Mutating a nanobody against a Patescibacteria cytidylate kinase family protein

The target was a cytidylate kinase family protein from a Patescibacteria bacterium, possibly just one domain of it. The site brought together its N-terminus, neighbouring loops and strands, and the end of a C-terminal helix. All structures and binding outcomes here were computed, and none was measured.

Target sequence: MLITIGGLPGSGSSTVGSLLSEKIDRRRIDAGNLWDKMARDYNTDVLGLNKLAENDDSIDHDLDKRMVATAKEQPDIILEGRLIGYFCQKEAIPAFKIWITADQTIRINRLKQDGRETERVKEREASERKRYLSLYNIDIDDHSVYDLVVNANKQTPDKIVGLILDKLSDLKIISK

Starting nanobody: EVQLVESGGGLVQAGGSLRLSCVASGIINANGIMAWYRQPPGNERDWVATIVVTKKTYADSVKGRFTVSRDNAKNTLYLQMNSLEPEDTATYYCWDFKNNIWGQGTLVTVSS

Numbering runs sequentially along each chain, not by an antibody scheme. Each round was built on the current lead and compared with it, beginning with the starting nanobody.

Round 1 was I33F/V52D, which basically pushed predicted binding far downward. Binder I33 in CDR1 had rested against target F96, D147 and L171, and V52 in CDR2 against target M1. The variant had no reliable pose. A bulky ring may have crowded the first spot, or a charge may have suited the methionine poorly.

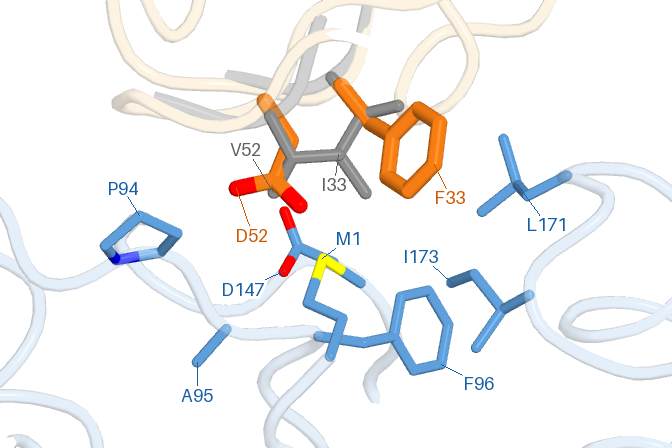
I33F/V52D overlaid on the earlier pose near target M1, F96, D147 and L171, with old side chains gray, new ones orange and target residues blue. Throughout, dashed lines are the polar contacts of just the one model drawn; only those that persist from model to model count as bonds in the text.

As for V52Y/F97V in round 2, the binder was predicted to hold on much more loosely. Binder F97 in CDR3 had lain against target F96, D147, K167 and L171. Valine offered less surface there, while tyrosine added bulk beside target M1. With no dependable pose, neither could be singled out.

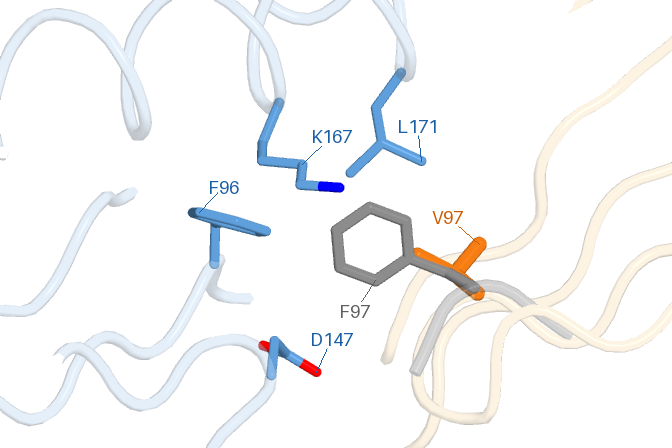
F97V overlaid on the earlier pose, with target F96, D147, K167 and L171.

Round 3 introduced I33N/F97M, and the computed outcome was a steep decline. The model could not place this variant confidently. Both original residues had shared target F96 and L171, so a polar amide and a flexible chain plausibly covered that greasy patch less well.

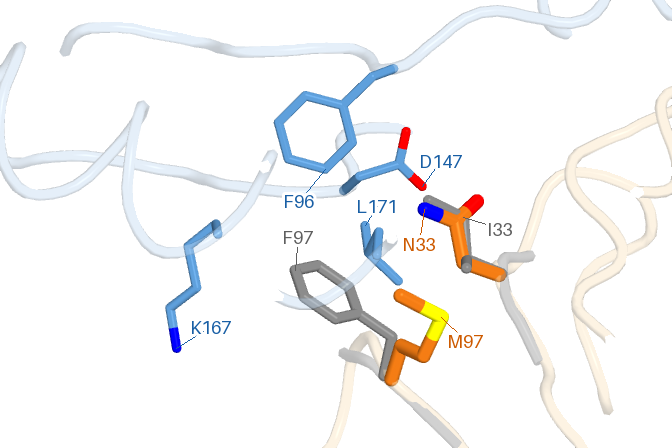
I33N/F97M overlaid on the earlier pose, with target F96, D147, K167 and L171.

With T50S/V52T in place for round 4, the binder fell far short of the current lead in predicted binding, and its pose was uncertain. In CDR2, T50 had only grazed target L171, while V52 had touched M1. Each mutation gave up a methyl group, which suggested that even small hydrophobic contacts might matter here.

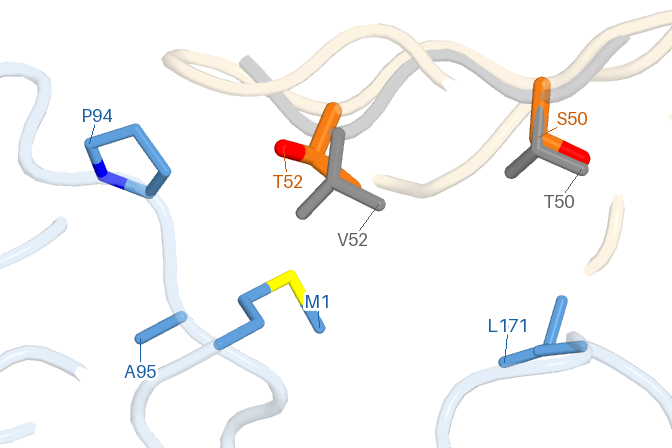
T50S/V52T overlaid on the earlier pose, with target M1, P94, A95 and L171.

With N29S/F97G in round 5, modelled binding weakened sharply. Binder N29 in CDR1 had hydrogen-bonded to the backbone of target S144. Serine shortened that reach and glycine removed the ring at 97 altogether. No trustworthy pose remained to show which mattered more.

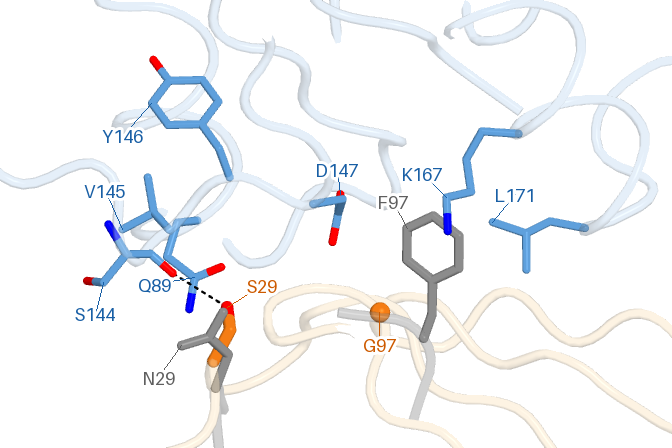
N29S/F97G, with target Q89, S144, D147, K167 and L171.

Round 6, V53D/F97Y, basically sent predicted binding a long way down. Binder V53 in CDR2 had sat against target A92 and P94, whose side chains offer a carboxylate no partner. Tyrosine kept the ring at 97 and added a hydroxyl. The pose was unreliable, and the two effects could not be separated.

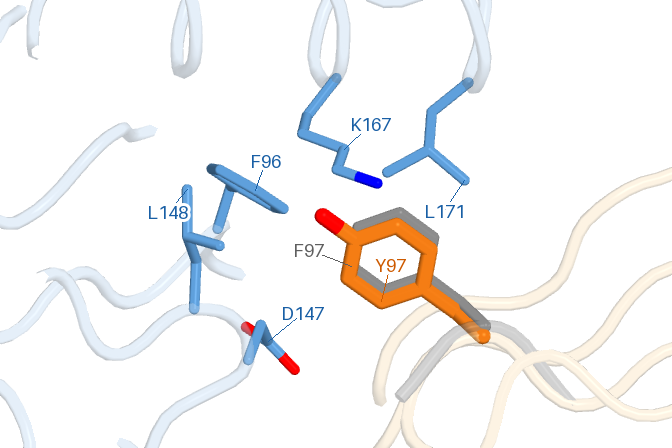
F97Y overlaid on the earlier pose, with target F96, D147, L148, K167 and L171.

As for W95F in round 7, the predicted grip was much looser. Binder W95 in CDR3 had leaned on target L171, and this mutation alone left no convincing pose. Being aromatic was apparently not enough, perhaps because the smaller ring lacked tryptophan's reach.

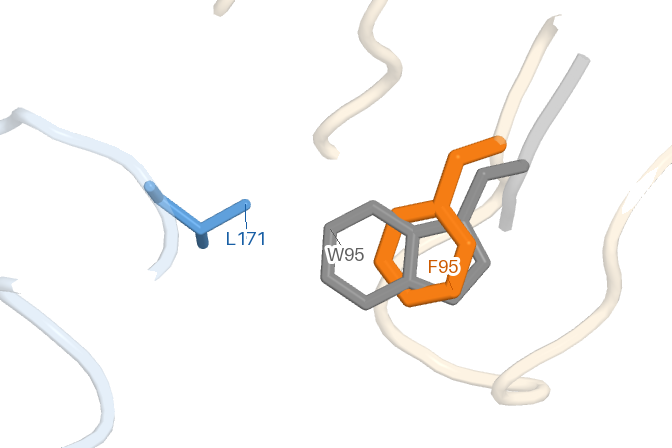
W95F, with target L171.

Round 8 made the mutation W95R, and the computed result was a decline. Binder R95 traded the L171 contact for a salt bridge with target D170, but also came near the positive K167. Elsewhere, binder N29 and N31 replaced A30 in hydrogen-bonding to target Q89, and binder V52 reached P94. Arginine's length may have helped preserve a pose without making up for lost packing and charge repulsion.

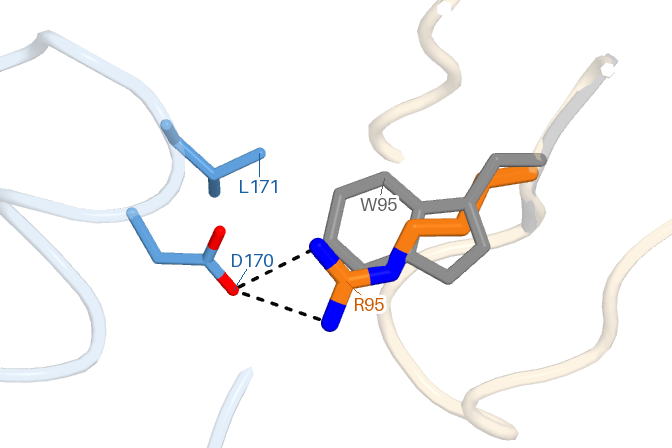
W95R, with target D170 and L171.

With I33T/F97L in round 9, the binder was predicted to trail the current lead badly, and no credible pose emerged. Threonine was smaller and more polar than isoleucine, and leucine lacked a flat ring. The patch around target F96 and L171 seemed to need well-fitted hydrophobic shapes.

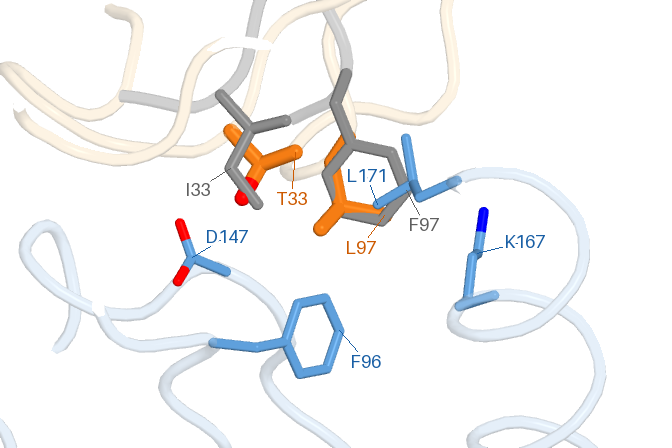
I33T/F97L, with target F96, D147, K167 and L171.

With V53A/T54I in round 10, predicted binding weakened. Binder A53 still met target A92 and P94, and I54 merely brushed them, much as T54 had brushed P94. Binder N29 and N31 again replaced A30 at target Q89, and N29 gained a bond to the V145 backbone. Thinner packing at 53 was a possible cause, but was not isolated.

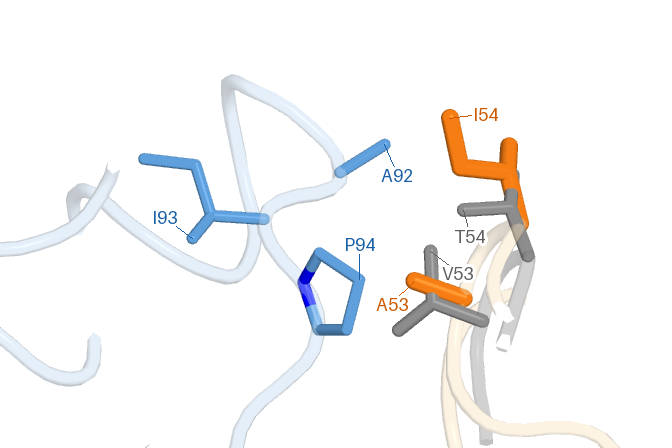
V53A/T54I, with target A92, I93 and P94.

Round 11, W95F/K98M, basically drove expected binding far downward, leaving the pose unresolved. Binder K98 in CDR3 had hydrogen-bonded to the backbone of target S144 and Y146, which a methionine side chain cannot do. W95F had already caused a large drop alone, so this said little about position 98.

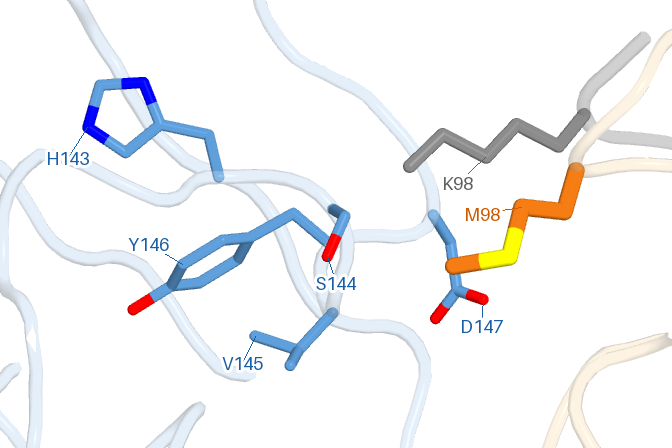
K98M, with target S144, V145, Y146 and D147.

As for K55L in round 12, the binder was predicted to hold the target more tightly, and it became the current lead. In CDR2, L55 touched target M1 and P94 just as lysine had, and probably suited those nonpolar side chains better without the charge. Binder N29 gained hydrogen bonds to target Q89 and the V145 backbone, V52 reached P94, and A30 lost its bond to Q89. Similar shifts had accompanied declines, so they were a less likely explanation.

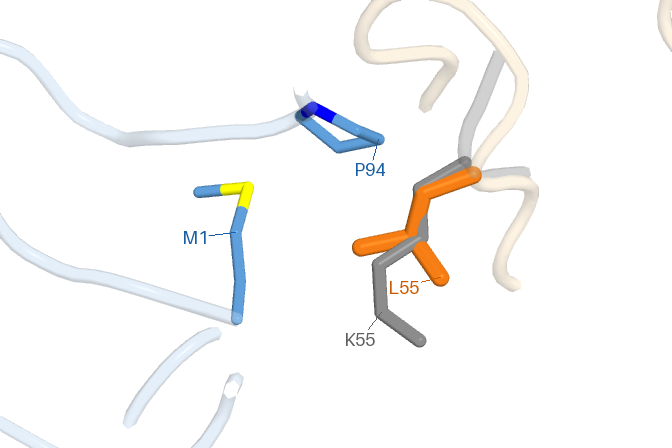
K55L, with target M1 and P94.

Round 13 added K98H to the K55L lead, and the modelled outcome was a decline. Binder H98 kept the hydrogen bond to the backbone of target Y146 but lost the one to S144, and binder N29 let go of V145. Lysine's long, flexible arm and amine tip likely fitted that loop better.

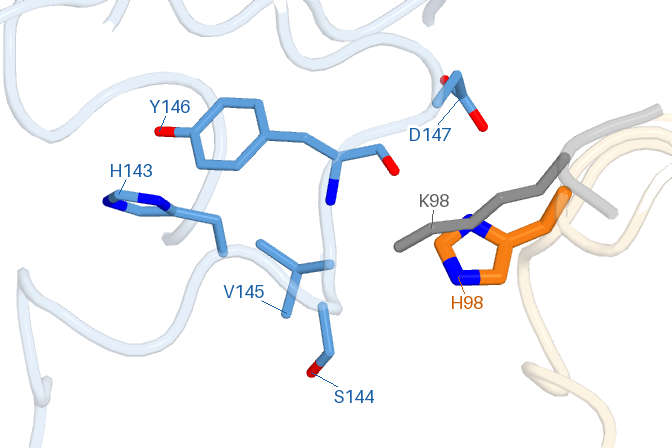
K98H, with target S144, V145, Y146 and D147.

With I33L/T54N in place for round 14, predicted binding fell well below the current lead's. Binder L33 kept target L171 but lost F96 and D147, while N54 skimmed P94 as threonine had. That pointed toward isoleucine's branching as important for spanning the patch, though I33L was not tested alone.

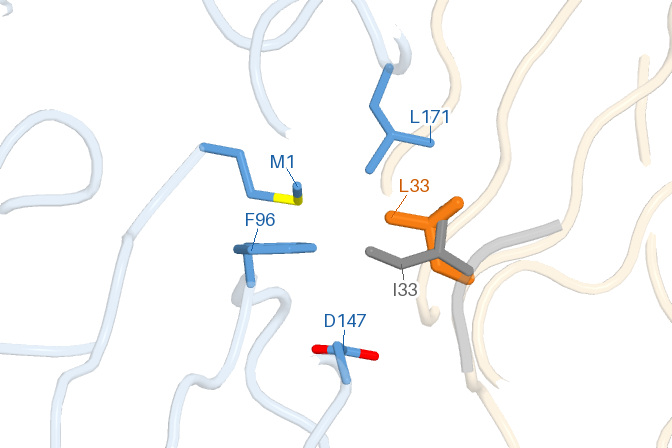
I33L, with target M1, F96, D147 and L171.

With N29W/F97Y in round 15, predicted binding improved, and both mutations joined K55L in the current lead. Binder Y97 stayed against target F96, D147 and L171, lost K167, and added a hydrogen bond to the D147 backbone. W29 gave up asparagine's bonds to target Q89 and V145 and made no lasting contact. Tyrosine's new bond was an attractive explanation, but the pair could not be separated. In hindsight, V53D looked the likelier problem in round 6, although the backgrounds differed.

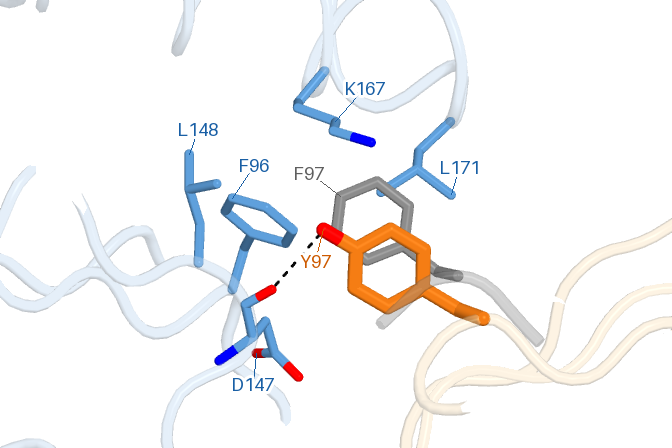
F97Y, with target F96, D147, L148, K167 and L171.

Round 16 tried G32K/T54N, and the computed outcome was a decline. Neither glycine nor lysine at binder position 32 in CDR1 touched the target consistently, and N54 still only grazed target P94. The contacts did not explain the loss. Both mutations were dropped.

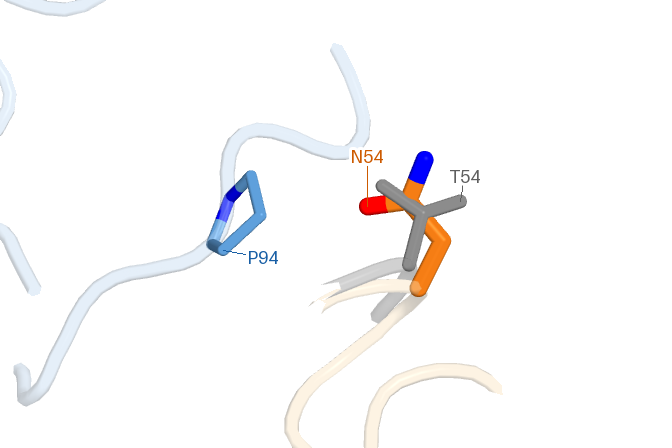
T54N, with target P94.

The best design overall carried N29W/K55L/F97Y. It was predicted to bind better than the start, with a confidently modelled interface.

Final nanobody: EVQLVESGGGLVQAGGSLRLSCVASGIIWANGIMAWYRQPPGNERDWVATIVVTLKTYADSVKGRFTVSRDNAKNTLYLQMNSLEPEDTATYYCWDYKNNIWGQGTLVTVSS

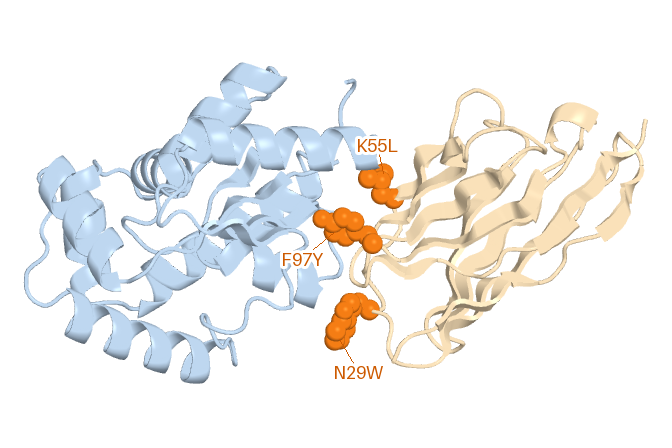
The whole final complex, with the target pale blue, the binder pale orange and side chains that differ from the start as orange spheres.

For this target, the predictions favored well-fitted hydrophobic cover over F96 and L171: isoleucine at binder position 33, tryptophan at 95 and an aromatic ring at 97, where tyrosine could also bond to the D147 backbone. Target M1, A92 and P94 suited nonpolar side chains, with valines at binder 52 and 53 and leucine at 55. The backbone of target S144 and Y146 was best served by a long hydrogen-bond donor, binder K98. Framework W47 also rested against target K172 but was never varied.

The predictions argued against shrinking W95 or trading its packing for a salt bridge, and against histidine at 98. On weaker evidence from paired mutations, they also disfavored replacing I33, removing the ring at 97, and putting polar or acidic residues at 52 or 53.